The target was small ribosomal subunit protein uS3 from Candidatus Aerophobetes.

Target sequence: MGQKVNPRGFRLGITEEWRSRWYEEKNYSHHLHEDFRIRQFLEEKFRRAGVSKIVIERAVNKIRINVFAGRPGIAIGKKGDTIGRVKKDLDKLTGDANVFLNVQEITQPDLDAKLVADKIAFQLQRKTGTKRIVREAITRVMSAGAEGVRITCKGRIAGAEIARKEWMKEGRIPLHTLRAKIDYGCATSHTSYGCIGIKVWIFTGEVLPTLPEEKFDNETSAEKSKLQKSSEG

Starting binder: DPDADLYVLEAIAELKEALDLLEDAFERFREAGGKDPELAQDLRLAAHYFSYAGKDLAVRVKVYLEEKEEEANQ

Predicted complex (target, then binder):
């Protein structure tokens, strides 16, 4: 019945993962190492496509992998050749398991802070001006419906001899509101002059609670608000 | 300003690639008889990427033109 907890809230997710471990003790260590290798491999191979998350589901002799990509067409490739090659390499990596690889789109990639950060990191490798890249990213995020965005770059910006920190912000980022949806992402750009760190915060709005007040004995169709992520006590 | 021009040209090139991928996905789906659910998904993904690349280009053009206006007279 319980829904799998998003790994981003890994503090309470540790508790959820503990309960999952009990039924696969013998093979758990092997599967954990294999999942790590699969994720590392897929993130590298689909770097151009932009990987937001990878969901791995295991069954007897089957491994189902869903890759959520910002540019899913690039992940497929012409004549399906890119995804075909990746699937063959996955079959080698996992041995004789039946691997099912699916690519899923992200409906609003410009509101995904990780993807925005990764795109900025990629663009910084090509001698495009940092201010232009950050300004474009802010424009795209705000045009996608964000109420605020903040982007920070730190390092040898534009190849400067002295590292510095630059940032730009538009709209609001209400850090004091617990109901605010703020998506955070970071990335590192490996330029010929060194590394540049990128941090992105995207505010998309407040989340309204859907739980009714429990003052009456009305039949309370329990709305599935059990999407609770980790909480820190 | 070759860096500003290149910035827009890269988005144009990406849109062209997205169009090529869309045409390929559509041809593969048709050639398989127009009923293959995996090729239908490939087609949906290619169409989504094309739409995203088009939006990216539009934003880059907007920023580019704003920079040109700022250089002219602020």
């Amino acid at each position: 019945m319980g829904q799998k907890v998003n790994p981003r809230g890994f503090r309470l997710g540790i508790t959820e993962e503990w309960r999952s471990r009990w039924y696969e003790e013998k093979n758990y260590s092997h599967h954990l190492h294999e999942d790590f290798r699969i994720r590392q491999f897929l993130e590298e191979k689909f770097r151009r496509a932009g990987v937001s998350k990878i969901v791995i589901e295991r069954a007897v002799n089957k491994i189902r992998i869903n890759v959520f990509a910002g540019r899913p067409g690039i992940a497929i490739g012409k004549k399906g050749d890119t995804i075909g090659r990746v699937k063959k390499d996955l079959d080698k990596l996992t041995g004789d398991a039946n691997v099912f690889l699916n690519v899923q789109e992200i409906t609003q990639p410009d509101l995904d802070a990780k993807l925005v950060a990764d795109k900025i990191a990629f663009q910084l490798q090509r001698k495009t001006g940092t201010k232009r890249i950050v300004r474009e990213a802010i424009t795209r995020v705000m045009s996608a419906g964000a109420e605020g965005v903040r982007i920070t770059c730190k390092g040898r910006i534009a190849g400067a001899e002295i590292a510095r920190k630059e940032w730009m912000k538009e709209g609001r980022i209400p850090l004091h509101t617990l109901r605010a949806k703020i998506d955070y992402g970071c990335a590192t750009s490996h330029t010929s002059y060194g590394c540049i760190g990128i941090k992105v915060w995207i505010f998309t709005g407040e989340v309204l609670p859907t739980l009714p007040e429990e003052k009456f004995d009305n039949e309370t169709s329990a709305e599935k608000s059990k999407l609770q992520k980790s909480s820190e006590g | 300003d070759p860096d500003a021009d290149l910035y827009v040209l890269e988005a144009i090139a990406e849109l062209k690639e997205a169009l090529d991928l869309l045409e390929d996905a559509f041809e593969r789906f048709r050639e398989a008889g127009g009923k293959d659910p995996e090729l239908a998904q490939d087609l949906r993904l290619a169409a989504h990427y094309f739409s995203y690349a088009g939006k990216d280009l539009a934003v880059r053009v907007k920023v580019y033109l704003e920079e040109k206006e700022e250089e002219a007279n602020q």

All structures and outcomes here were computed, not measured.

## Mutant 1: Y49I+E70D

Following Y49I+E70D, predicted affinity fell sharply from that of the starting design, which remained the incumbent. On the binder's second helix, Y49 had rested against target R71, G73 and I74, while E70 had formed a salt bridge with target R135. Shorter side chains might miss these partners, but the mutant could not be placed reliably.

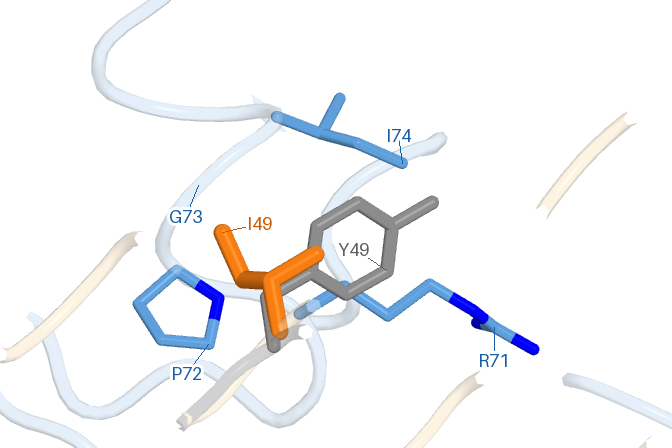
Y49I laid onto the earlier pose, with the old side chain gray, the new one orange and target R71, P72, G73 and I74 blue. Throughout, dashed lines are the polar contacts of just the one model drawn; some don't hold up in repeat predictions, and the text doesn't count them.

## Mutant 2: D3E+E67H

D3E+E67H was computed to be strongly unfavorable. Binder D3, on the first helix, had only grazed target R132, whereas binder E67 had formed a salt bridge with it. A mostly neutral histidine would weaken that pairing, though the modelled complex was too uncertain to assign blame.

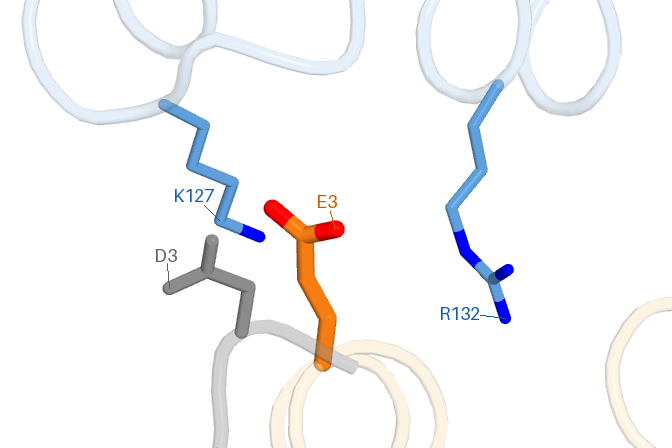
D3E beside target K127 and R132.

## Mutant 3: Y49Q

Predicted affinity improved after Y49Q, making this mutant the incumbent. Glutamine kept tyrosine's contacts with target R71, G73 and I74 and added hydrogen bonds to the backbone of G73 and I74. A compact polar group probably suited these exposed peptide groups better than a ring. Elsewhere, binder E10 gained contact with target R126.

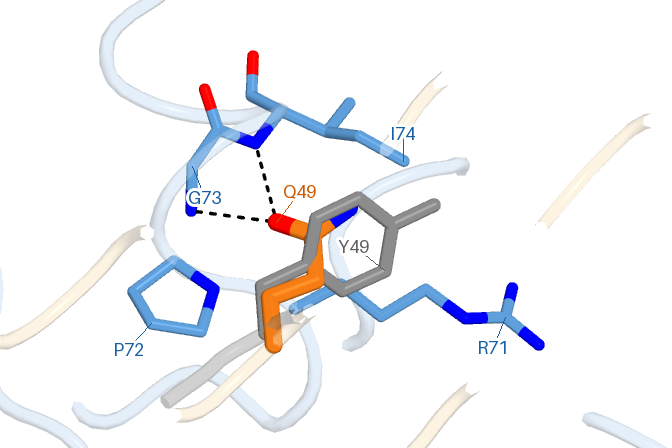
Y49Q with target R71, P72, G73 and I74.

## Mutant 4: D42M+V63F

The prediction for D42M+V63F was detrimental. Binder D42 had touched target I76, and binder V63 had lain against target R135 and E136. Phenylalanine may have crowded that target helix, but no dependable arrangement emerged to show what either substitution did.

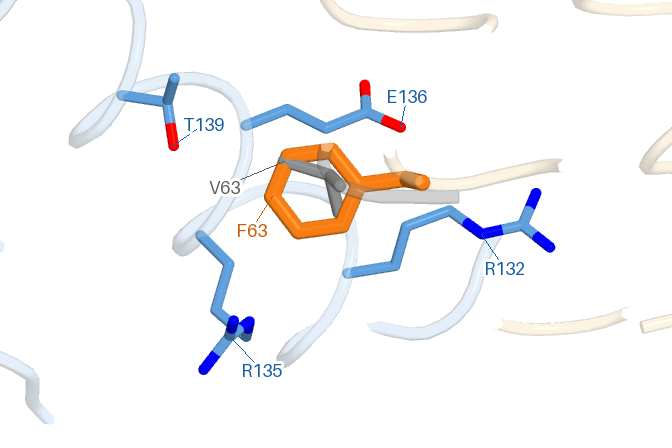
V63F near target R132, R135, E136 and T139.

## Mutant 5: H48R

Carrying H48R, the binder was expected to attach less firmly. Histidine had touched target E105 and hydrogen-bonded to the backbone of target I106. Arginine exchanged that bond for a salt bridge with E105, and binder L45 lost contact with target I76. The new charge pair apparently did not repay these losses.

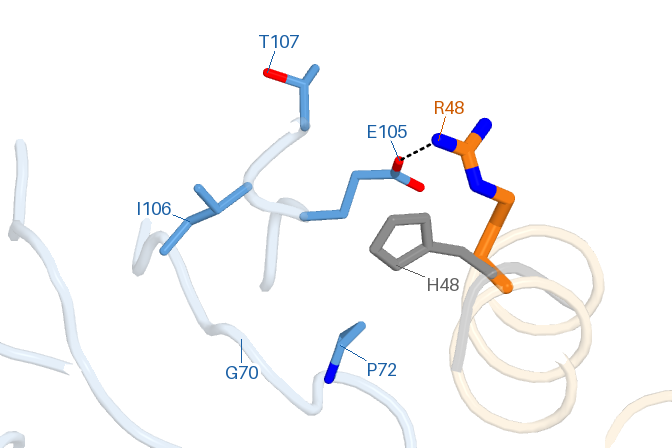
H48R with target G70, P72, E105, I106 and T107.

## Mutant 6: E10W

After E10W, modelled affinity was about level with that of the incumbent, which was retained. Glutamate had formed a salt bridge with target R126; tryptophan instead lay against both R126 and target F122. Aromatic contact may have roughly offset the lost charge pair.

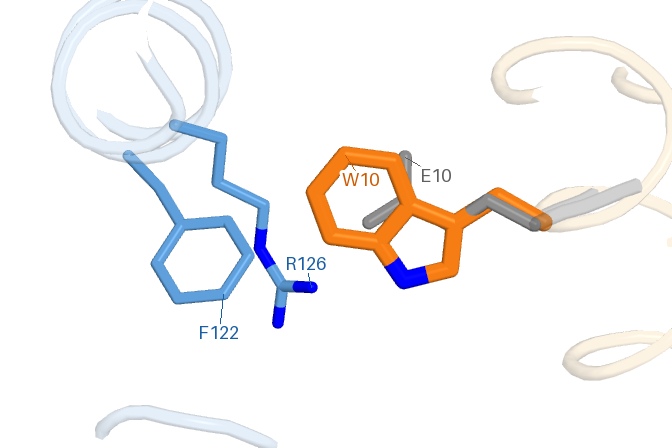
E10W beside target F122 and R126.

## Mutant 7: D20E+R28E

Following D20E+R28E, both on the first helix, predicted affinity decreased. Binder D20 had scarcely reached target K78, and the longer E20 formed a salt bridge with it, while binder position 28 stayed against target K79. These local contacts did not explain the decline, although binder E10 and R60 lost packing against target R126 and E136, respectively.

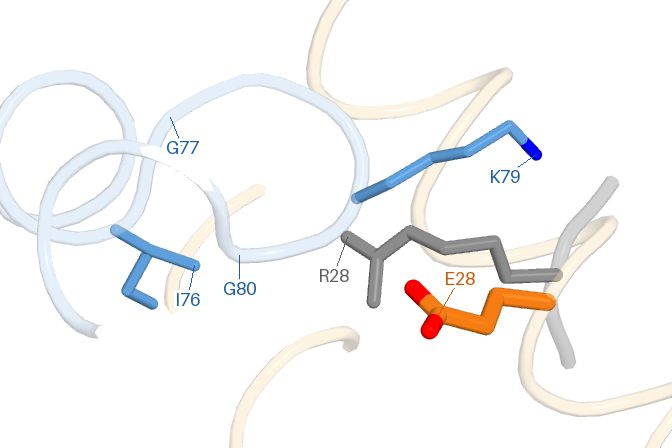
R28E near target I76, G77, K79 and G80.

## Mutant 8: Q49R+E67W

Q49R+E67W was predicted to be highly unfavorable. Binder Q49 had hydrogen-bonded to the backbone of target G73 and I74, and binder E67 had paired with target R132. No trustworthy complex was obtained. Added positive charge near target R71 and removal of the acid facing R132 were both plausible costs.

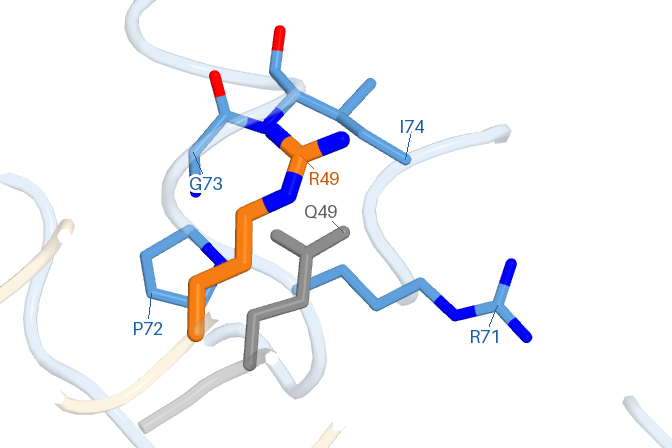
Q49R with target R71, P72, G73 and I74.

## Mutant 9: D42M

Computed affinity was reduced after D42M alone. Methionine touched target I76 just as aspartate had, so the contacts offered no explanation. Giving a hydrophobic target residue a hydrophobic neighbor did not guarantee a gain.

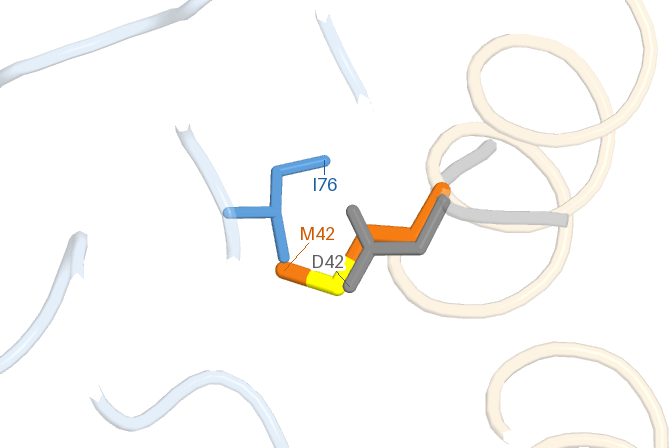
D42M beside target I76.

## Mutant 10: R28V+E67Y

The modelled verdict on R28V+E67Y was severely detrimental. Binder R28 had leaned on target K79, and binder E67 had formed a salt bridge with target R132. The mutant's placement was unresolved. Every replacement of E67 so far had accompanied a large predicted loss, but always alongside another substitution.

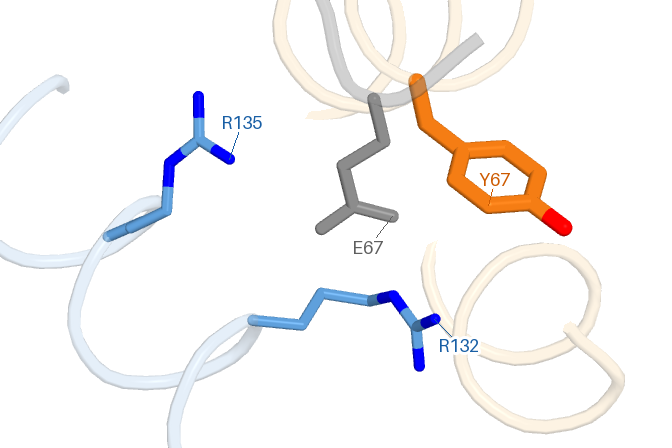
E67Y laid onto the earlier pose, with target R132 and R135.

## Mutant 11: L21I+L45F

With L21I+L45F, the binder was predicted to hold less firmly. Binder F45 kept leucine's contacts with target P72, I76 and E105. Binder L21, however, had covered target G73, I74, G77 and K78, whereas isoleucine only brushed G73 and I74. Binder Q49 also lost its backbone hydrogen bonds, suggesting a disturbed fit across this patch.

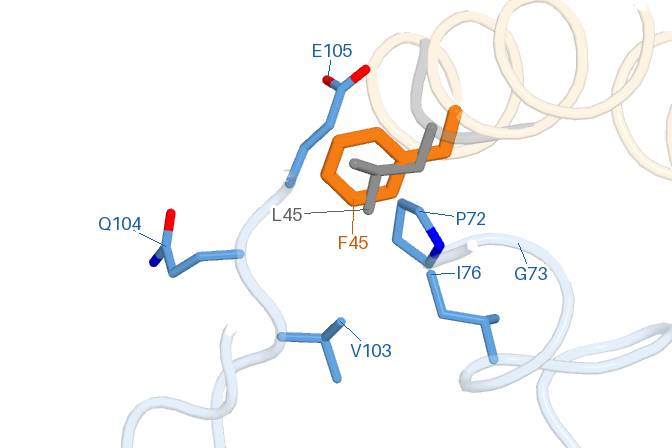
L45F among target P72, G73, I76, V103, Q104 and E105.

## Mutant 12: Y7S+Q49Y

After Y7S+Q49Y, the binder showed a predicted gain in affinity and became the incumbent. Binder S7 kept the hydrogen bond to target E136 while shedding the ring's packing against target T128, R132 and E136. Binder E10 switched its salt bridge from target R126 to K127.

Restoring binder Y49 gave up glutamine's backbone hydrogen bonds and left Y7S as the only difference from the start. Serine therefore accounted for the advantage over the starting design, perhaps by letting the first helix settle more comfortably.

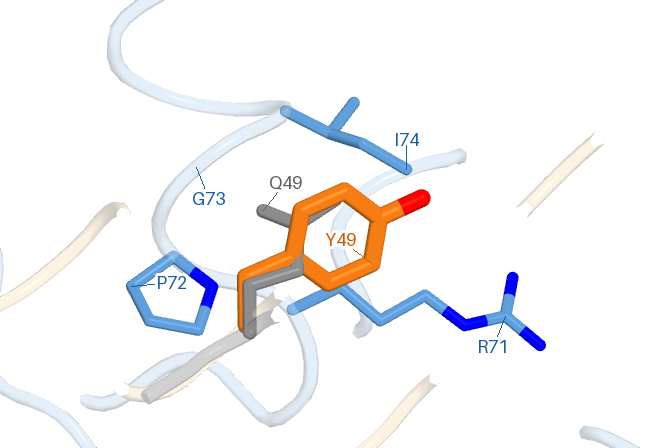
Q49Y with target R71, P72, G73 and I74.

## Mutant 13: V63R

Following V63R, predicted affinity dropped far below the incumbent's. Valine had sat against target R135 and E136. The new complex was uncertain, but a long cation probably fitted poorly near target R132 and R135.

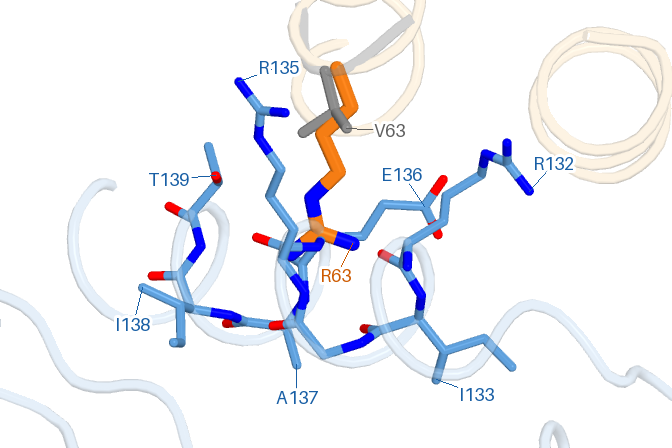
V63R laid onto the earlier pose, with target R132 through T139.

## Mutant 14: V63A

V63A was computed to be very unfavorable. Alanine lost valine's contact with target R135 and hardly reached target E136, while binder E66 and E70 lost their salt bridges to R135. Since both smaller and larger replacements fared poorly, valine's size seemed to help seat this end of the second helix.

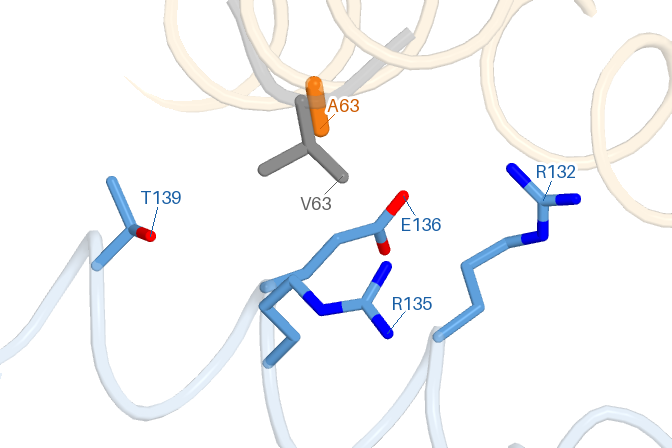
V63A near target R132, R135, E136 and T139.

## Mutant 15: R60K

Modelled affinity was reduced after R60K. Both side chains touched target E136 and sat near the like charges of target K119 and R140. Lysine even avoided arginine's proximity to target K127, so the contacts left the loss unexplained.

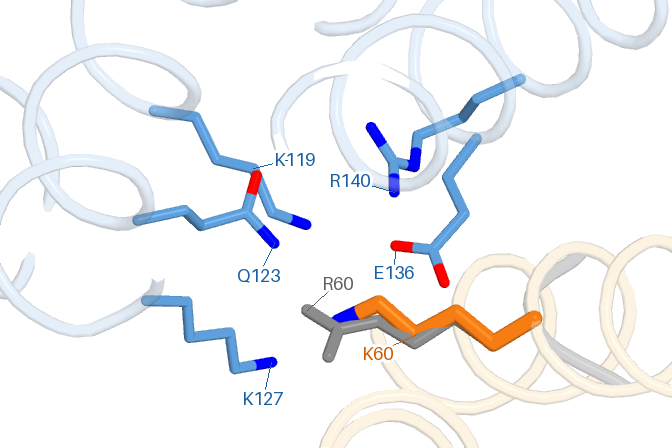
R60K among target K119, Q123, K127, E136 and R140.

## Mutant 16: L45F+Y49D

The prediction for L45F+Y49D was strongly beneficial, and both substitutions were kept. Binder F45 retained leucine's contacts with target P72, I76 and V103 through E105. Unlike tyrosine, binder D49 hydrogen-bonded to the backbone of target G73 and I74. A carboxylate plausibly suited the free amide groups at the start of this helix and the nearby charge of target R71.

Elsewhere, binder D3 and H48 gained hydrogen bonds to the backbone of target G129 and G70, respectively. Neither substitution was tested alone, so the credit belonged to the pair.

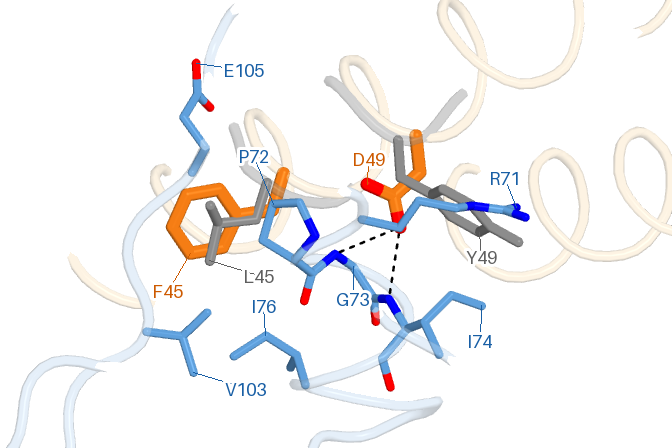
L45F+Y49D with target R71 through I74, I76, V103 and E105.

## What the predictions favored

The best design was mutant 16, which carried Y7S+L45F+Y49D and was predicted to bind far better than the start.

Final binder: DPDADLSVLEAIAELKEALDLLEDAFERFREAGGKDPELAQDLRFAAHDFSYAGKDLAVRVKVYLEEKEEEANQ

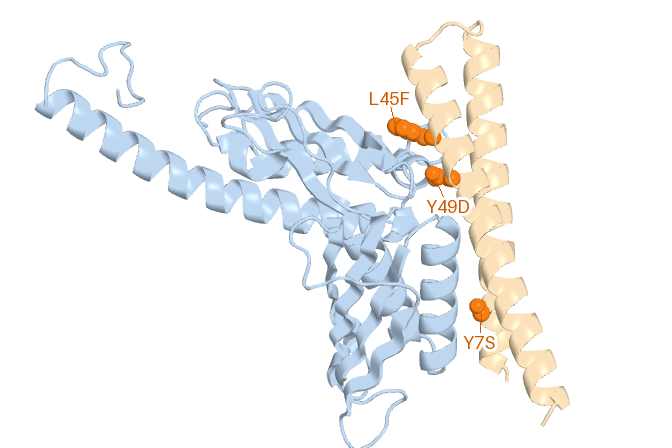
The whole final complex, with the target pale blue, the binder pale orange and side chains that differ from the start as orange spheres.

Around target R71 through I76, the predictions favored a compact hydrogen-bond acceptor at binder position 49, with the best result from aspartate paired with phenylalanine at 45. They also favored keeping binder L21, D42 and H48. Facing target E136, they preferred a small polar serine at binder position 7, arginine at 60 and valine at 63.

The favored design met the target's basic surface with acids: binder D56 paired with target K119 and R140, binder E67 with target R132, and binder E66 and E70 with target R135. Binder position 10 tolerated either glutamate or tryptophan.

Within the binder, the predictions argued against alanine or arginine at 63, arginine at 48, methionine at 42 and lysine at 60. Less certainly, because the evidence came from paired substitutions, they discouraged replacing E67 or putting isoleucine or arginine at 49.